Scientist: A tryptophan sits in a loop amid the acidic side chains of this site, on a bacterial DUF4240 domain-containing protein.

The target is: MSLREEEKLFWDAIDQSNHNKDAHWSDYDIDQHLQDLVQYLSQLDKQQLLTFEKTLQLKLSQLYSAEIAELSTILESDFTEKDDVFNFNAYLSDDGFIYFRCWLILKGKEFFDDIQEDIQNFVSGKYSFDIGDTWAEGLLYVADEAYSVHHENEEESEIRDAVYLQYPEHHYDFAAGEIERDLLNGAELQARYPKLVKAICELRSE

The starting minibinder, 75 residues long, is: MKQPLTLEYLVVEGDELHPRVNGRDYVLDLIGVSEDDIIAFKRRIVAELNLRRYAKAQLLSQIRKAVKAYKRRKR

A model of the two together, with the target as the first chain:
């Protein structure tokens, strides 16, 4: 199967299991989408589940970058404001960063591509944002949950572990301190991402 | 044999979060609580109650929602 066909399998699963794609983003239910995704994937055979998991790990590894981590900081970390300067106290959990990247993927291909291009596209006017949960840990488990619907398995991670072992180039679970450059903090985030910081911090202050 | 999640309640009283999970009460101190503290808390519950791995994601989601609401009220 070509990479194009593998990506189509992946994004079709994400898209077709999202029964609420026209709703306002504040009405989006991560847990419901994940349940519907498991149900969708339970119709696939083992090779298709392995292909889905392979693509998931690749997409998680592609999001492992300083710019994506800085988006997480702007959305989640504490900040103070004085004279229109937003000063962040950046904090990034290694596991939290994995869950944040899961959320970016679960929101769909268009969102994934736009954020990969430029994180300031988050506030382009194309998307709405509510101060809700931006962690979708359950995405890590959907292929194995789907497999378990029709198979008694002793390990909750048979699909994940097979892919993780076979494709080390798709590893995604590195510590945040191994990112390619030092992460911006404090007022540096506003200096680098002025449109994004202003819009997000105003929403978070409401 | 690993168990599914049953979250009977999850309430904030003062500066403490009080979930009742599969018949057992837990407490998380919310003063100065970090993302790593929240993750460690749900992992402890999952391990002590031998819950399914998927259940820990559901529990984390609920705990994070409650912590965010608490922090919003403290501002």
């Amino acid at each position: 199967m070509s990479l194009r066909e593998e990506e189509k399998l992946f994004w079709d699963a994400i898209d077709q299991s999202n029964h609420n794609k026209d709703a306002h983003w504040s009405d989006y239910d991560i847990d419901q989408h994940l349940q519907d995704l498991v149900q969708y994937l339970s119709q696939l055979d083992k090779q298709q589940l392995l292909t889905f998991e392979k693509t998931l790990q690749l997409k998680l590894s592609q999001l492992y970058s300083a710019e994506i981590a800085e988006l997480s900081t702007i959305l989640e970390s504490d900040f103070t404001e004085k004279d229109d300067v937003f000063n962040f106290n950046a904090y990034l959990s290694d596991d939290g960063f994995i869950y944040f990247r899961c959320w970016l993927i679960l929101k769909g291909k268009e969102f994934f591509d736009d954020i990969q291009e430029d994180i300031q596209n988050f506030v382009s006017g194309k998307y709405s944002f509510d101060i809700g949960d931006t962690w979708a840990e359950g995405l890590l488990y959907v292929a194995d949950e789907a497999y378990s619907v029709h198979h008694e398995n002793e390990e909750e991670s048979e699909i994940r572990d097979a892919v993780y072992l076979q494709y080390p180039e798709h590893h995604y679970d590195f510590a945040a301190g191994e990112i390619e450059r030092d992460l911006l903090n404090g007022a540096e985030l506003q200096a680098r991402y002025p449109k994004l910081v202003k819009a997000i911090c105003e929403l978070r202050s409401e | 044999m690993k168990q599914p999640l049953t979250l009977e309640y999850l309430v904030v009283e003062g500066d403490e979060l009080h979930p009742r999970v599969n018949g057992r009460d837990y407490v998380l101190d919310l003063i100065g609580v970090s993302e790593d503290d929240i993750i460690a808390f749900k992992r402890r519950i999952v391990a002590e109650l031998n819950l399914r791995r998927y259940a820990k994601a559901q529990l984390l989601s609920q705990i994070r929602k409650a912590v965010k609401a608490y922090k919003r009220r403290k501002r």

Colleague: Every structure and binding effect we discuss is computed rather than measured.

Scientist: What happens with Lys56 to Trp, in the binder's second helix?

Colleague: It is predicted to be very harmful. The lysine rests against the target's Tyr141, and the variant has no reliable pose. The bulky ring may not fit there.

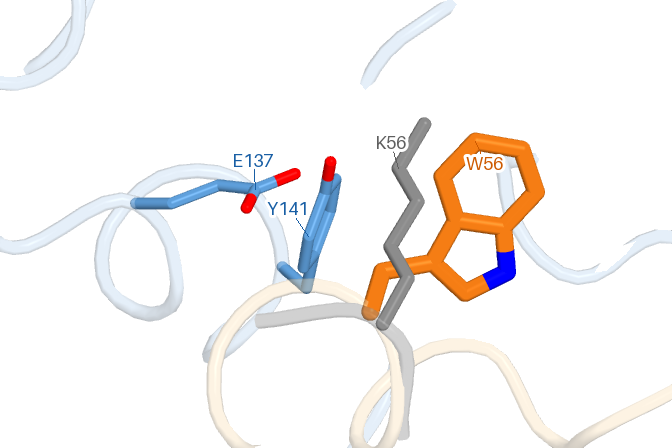
Lys56 to Trp is overlaid on the earlier pose near target Glu137 and Tyr141, with the old side chain gray, the new one orange and target residues blue. In every panel, a dashed line is a polar contact in that particular model; some don't hold up in repeat predictions, and the text doesn't count them.

Scientist: And Arg64 to Glu in that helix, with Arg75 to Leu at the tail?

Colleague: That variant is predicted to bind far worse, and cannot be placed with confidence. Arg64 forms salt bridges with target Glu76 and Asp133 and lies against that loop tryptophan, Trp135. Arg75 hydrogen-bonds to the backbone of target Arg204. Putting an acid beside acids is a plausible cause, but this step doesn't separate the swaps.

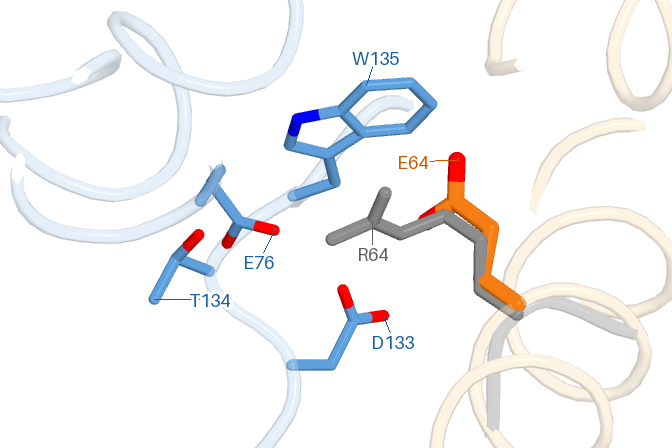
Arg64 to Glu is overlaid on the earlier pose beside target Glu76, Asp133, Thr134 and Trp135.

Scientist: What about Asp36 to Val in the first helix, with Arg53 to Leu in the second?

Colleague: Together they are expected to hurt badly. Asp36 hydrogen-bonds to target Tyr91 and Ser93, while Arg53 leans on target Tyr141 and Glu156. No trustworthy pose emerges, and either swap could be responsible.

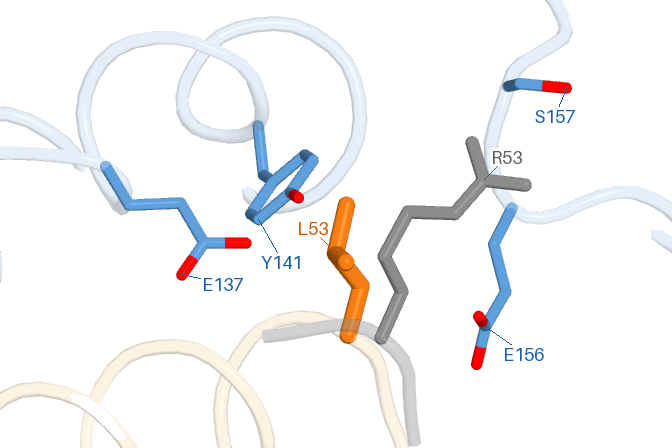
Arg53 to Leu is overlaid on the earlier pose with target Glu137, Tyr141, Glu156 and Ser157.

Scientist: And Asp36 to Asn alone?

Colleague: It is predicted to be very harmful, leaving the pose uncertain. Asparagine has a similar size but no charge, so the hydroxyls of target Tyr91 and Ser93 may prefer a carboxylate partner.

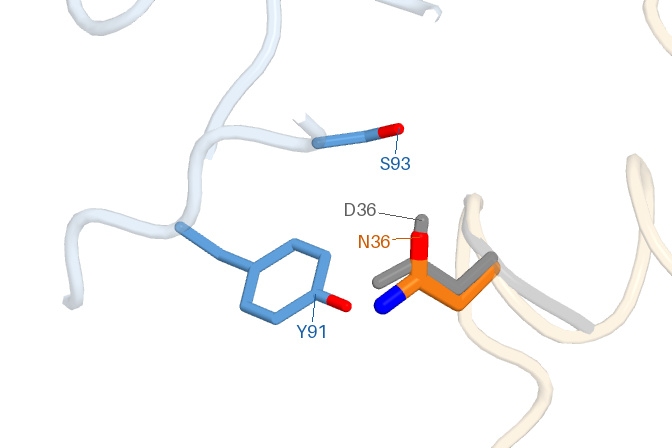
Asp36 to Asn is overlaid on the earlier pose beside target Tyr91 and Ser93.

Scientist: How does Arg52 to Val fare, in the loop between the helices?

Colleague: The design is predicted to bind much worse. Arg52 makes a salt bridge with target Glu145, and the variant finds no convincing placement. Valine presumably lacks the reach and charge this spot needs.

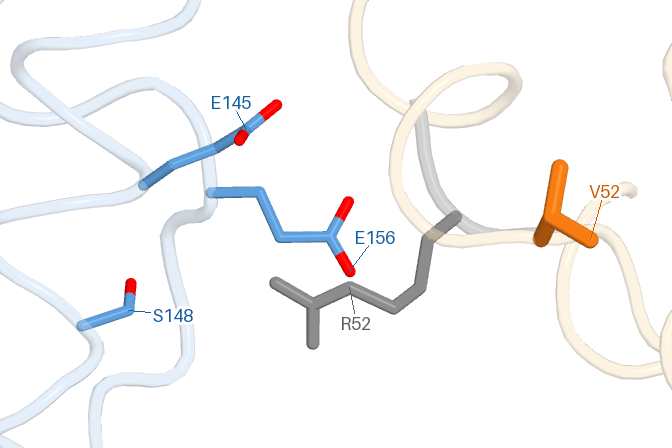
Arg52 to Val is shown with target Glu145, Ser148 and Glu156.

Scientist: What about Arg72 to Val, late in the second helix?

Colleague: That is expected to hurt greatly, so the start remains the best design so far. Arg72 only grazes target Ile131, yet the variant has no dependable pose. The contacts don't explain it.

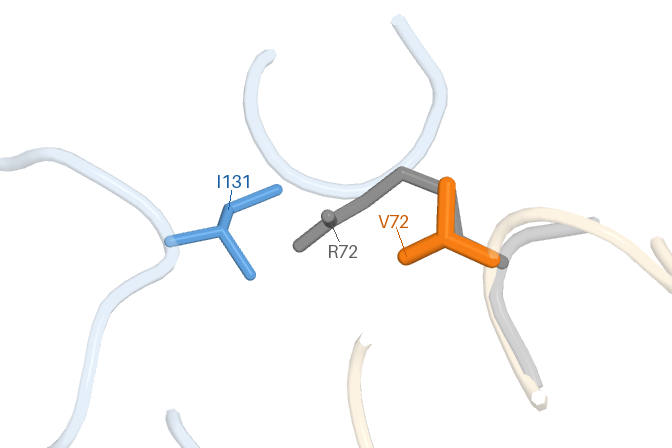
Arg72 to Val is overlaid on the earlier pose near target Ile131.

Scientist: And Glu35 to Asp, in the first helix?

Colleague: It is predicted to be very helpful, and is carried forward. The glutamate touches target Trp135 but sits near the like charge of target Glu76. The shorter aspartate keeps the ring contact and probably eases the repulsion. Binder Ser34 also gains contact with target Tyr91, and binder Asp36 settles against target Ser93.

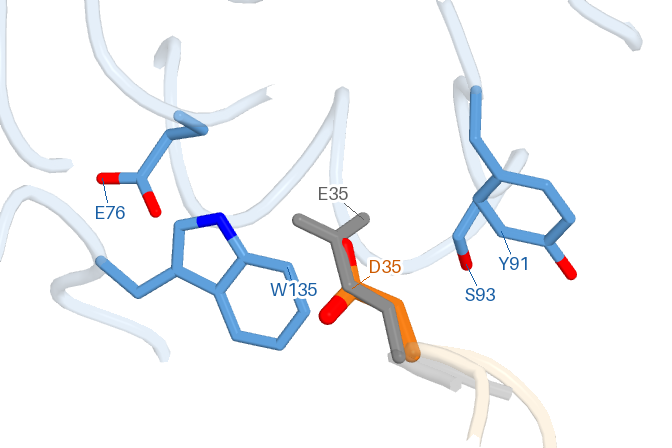
Glu35 to Asp is shown with target Glu76, Tyr91, Ser93 and Trp135.

Scientist: On that design, what does Gln58 to Ile do in the second helix?

Colleague: It is expected to hurt a great deal. Glutamine just brushes target Gln35, and isoleucine makes no lasting contact. The binder's first helix loses contacts with target Ser93, Asp95 and Tyr99, so the effect may be indirect.

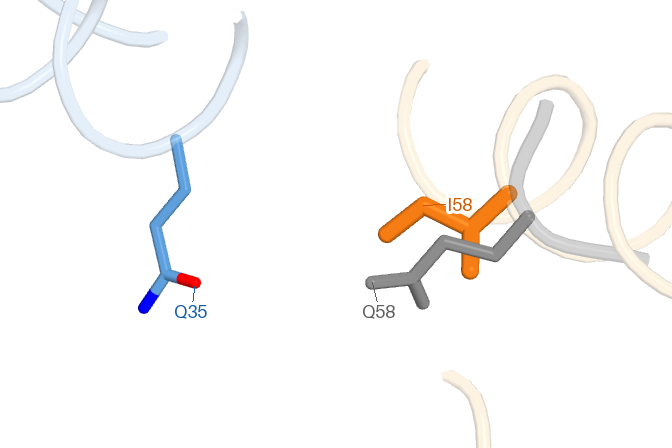
Gln58 to Ile is shown with target Gln35.

Scientist: What about Arg53 to Leu by itself?

Colleague: This variant is predicted to bind better and becomes the best design so far. Leucine still lies against target Tyr141 and Glu156, with a backbone hydrogen bond to the latter, so a nonpolar side chain seems sufficient. Among other shifts, binder Gln62 gains a hydrogen bond to target Asp31. This points to Asp36 to Val as the trouble in the earlier pair, though the background differs.

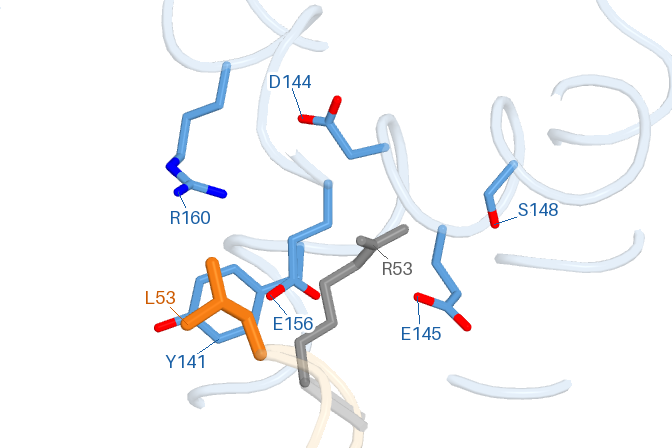
Arg53 to Leu is shown with target Tyr141, Asp144, Glu145, Ser148, Glu156 and Arg160.

Scientist: And Gln62 to Asn, in the second helix?

Colleague: That swap is predicted to be very harmful. The hydrogen bond to target Asp31 disappears, probably because asparagine is too short. Binder Arg52 also loses its salt bridge with target Glu145.

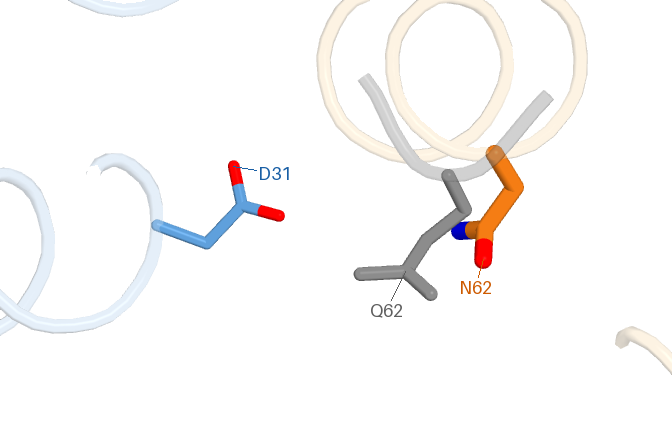
Gln62 to Asn is shown with target Asp31.

Scientist: How about Lys42 to Tyr in the first helix, with Ala57 to Lys in the second?

Colleague: The result is predicted to bind far worse, with no credible pose. Lys42 pairs with target Glu137, and Ala57 tucks against target Glu137 and Tyr141. A lost salt bridge, crowding or both could be at work.

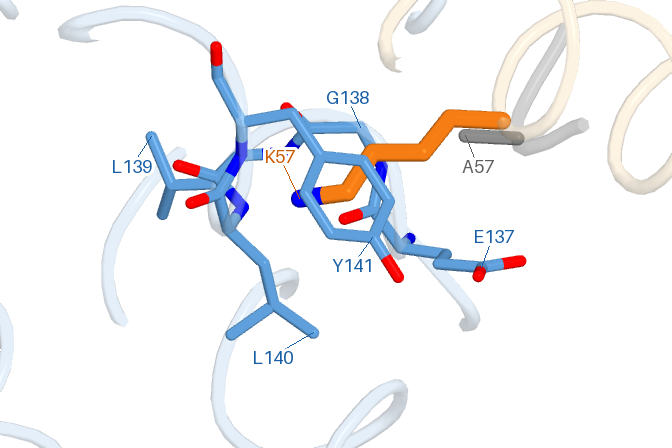
Ala57 to Lys is overlaid on the earlier pose beside target Glu137 through Tyr141.

Scientist: And Arg52 to Gly with Arg64 to Asp?

Colleague: They are expected to hurt severely. The arginines form salt bridges with target Glu145, Glu76 and Asp133, and the variant cannot be placed reliably. That fits a need for positive charge, without showing each swap's share.

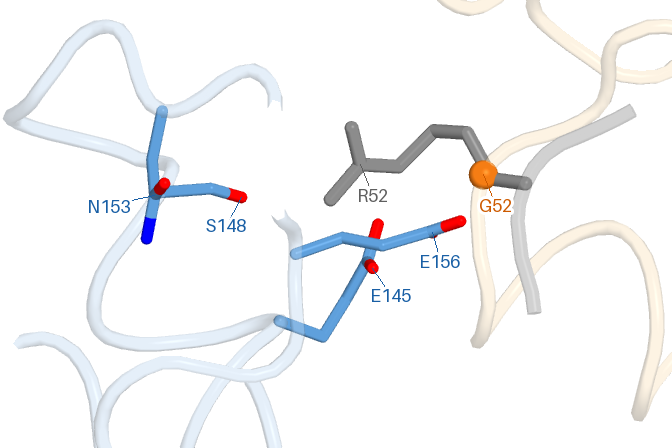
Arg52 to Gly is overlaid on the earlier pose with target Glu145, Ser148, Asn153 and Glu156.

Scientist: What about Arg43 to Pro in the first helix, with Arg75 to Pro?

Colleague: This step is predicted to be harmless, ranking about level, and isn't kept. Arg43's salt bridge with target Asp95 goes, as do Arg75's hydrogen bonds to the target backbone, and neither proline makes a stable contact. Binder Lys56 loses contacts too. Those interactions appear dispensable.

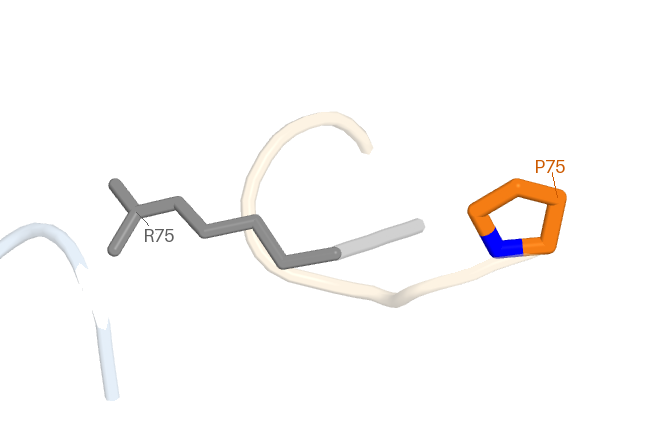
Arg75 to Pro is shown with the old binder overlaid on the new pose and no target residue close enough to draw.

Scientist: And Arg64 to Trp?

Colleague: It is predicted to bind worse. The new ring lies against target Glu76 and Trp135, but the salt bridges to target Glu76 and Asp133 are gone. Packing apparently doesn't replace charge here.

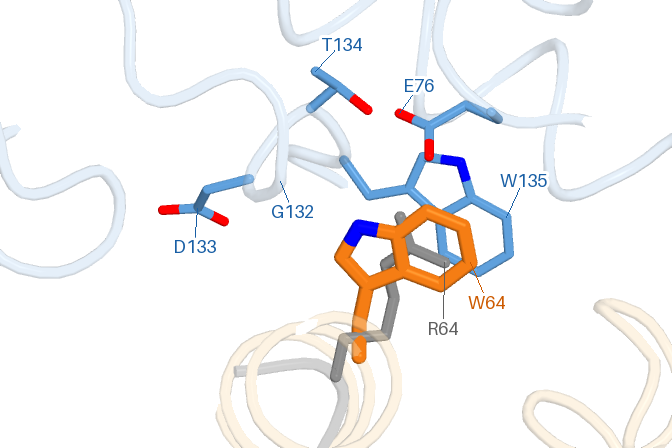
Arg64 to Trp is shown with target Glu76, Gly132, Asp133, Thr134 and Trp135.

Scientist: What do Arg43 to His and Lys56 to Gly do together?

Colleague: They are expected to help, and both are kept. Arg43 pairs with target Asp95, while Lys56 in this background pairs with target Glu137 and hydrogen-bonds to target Tyr141. Their replacements hardly reach the target, but binder Asp35 gains contact with target Tyr91, and binder Ile39 with target Asp95. Smaller side chains may let the first helix settle, though neither swap can take the credit alone.

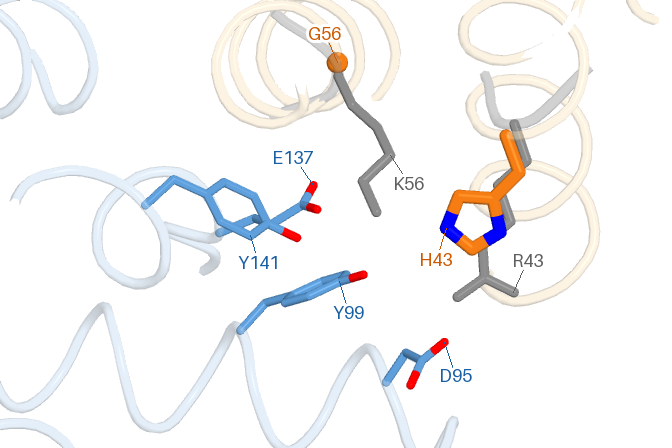
Lys56 to Gly and Arg43 to His are shown with target Asp95, Tyr99, Glu137 and Tyr141.

Scientist: And Leu51 to Phe, in the connecting loop?

Colleague: It is predicted to be harmful. Either side chain only skims target Glu156. Contacts elsewhere are both gained and lost, and offer no clear explanation.

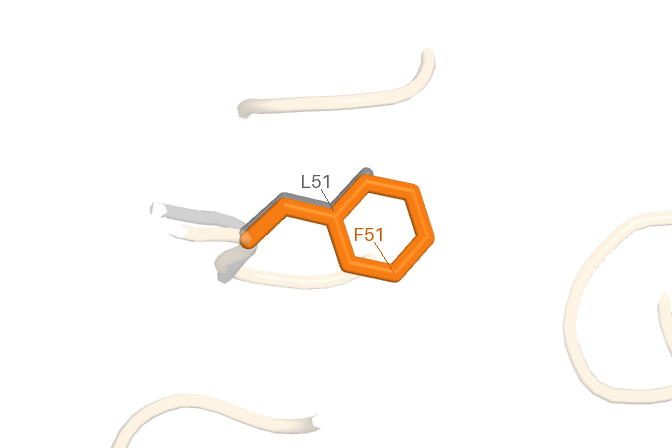
Leu51 to Phe is shown with no target residue close enough to draw.

Scientist: Which design ranks highest overall?

Colleague: The one carrying Glu35 to Asp, Arg43 to His, Arg53 to Leu and Lys56 to Gly. It is predicted to bind far better than the start, with a confidently modelled interface.

Its sequence is: MKQPLTLEYLVVEGDELHPRVNGRDYVLDLIGVSDDDIIAFKHRIVAELNLRLYAGAQLLSQIRKAVKAYKRRKR

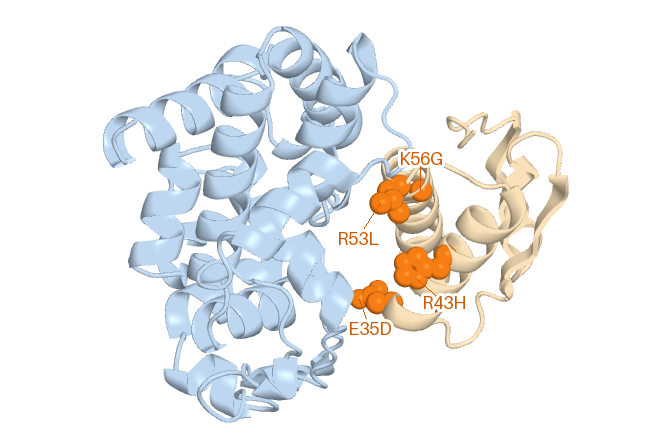
The whole complex shows the target in pale blue, the binder in pale orange and the side chains that differ from the start as orange spheres.

Scientist: So what does this target want from a binder?

Colleague: The predictions favor arginine at binder positions 52 and 64, facing target Glu145 and the target's Glu76 and Asp133 pair respectively. They favor a short acid at 35 beside target Trp135, aspartate at 36 for target Tyr91 and Ser93, and glutamine's reach at 62 for target Asp31. Leucine suits position 53, against target Tyr141. Binder Ile39, Tyr54 and Leu60 also cover the target's aromatic rings in the model, though no swap tests them.

Not every salt bridge seems worth keeping, since histidine at 43 and glycine at 56 are favored as a pair. The predictions argue against tryptophan at 56, giving up the charges at 36, 52 or 64, and shortening 62. They also urge caution at 51, 58 and 72, where swaps are expected to hurt despite little contact with the target.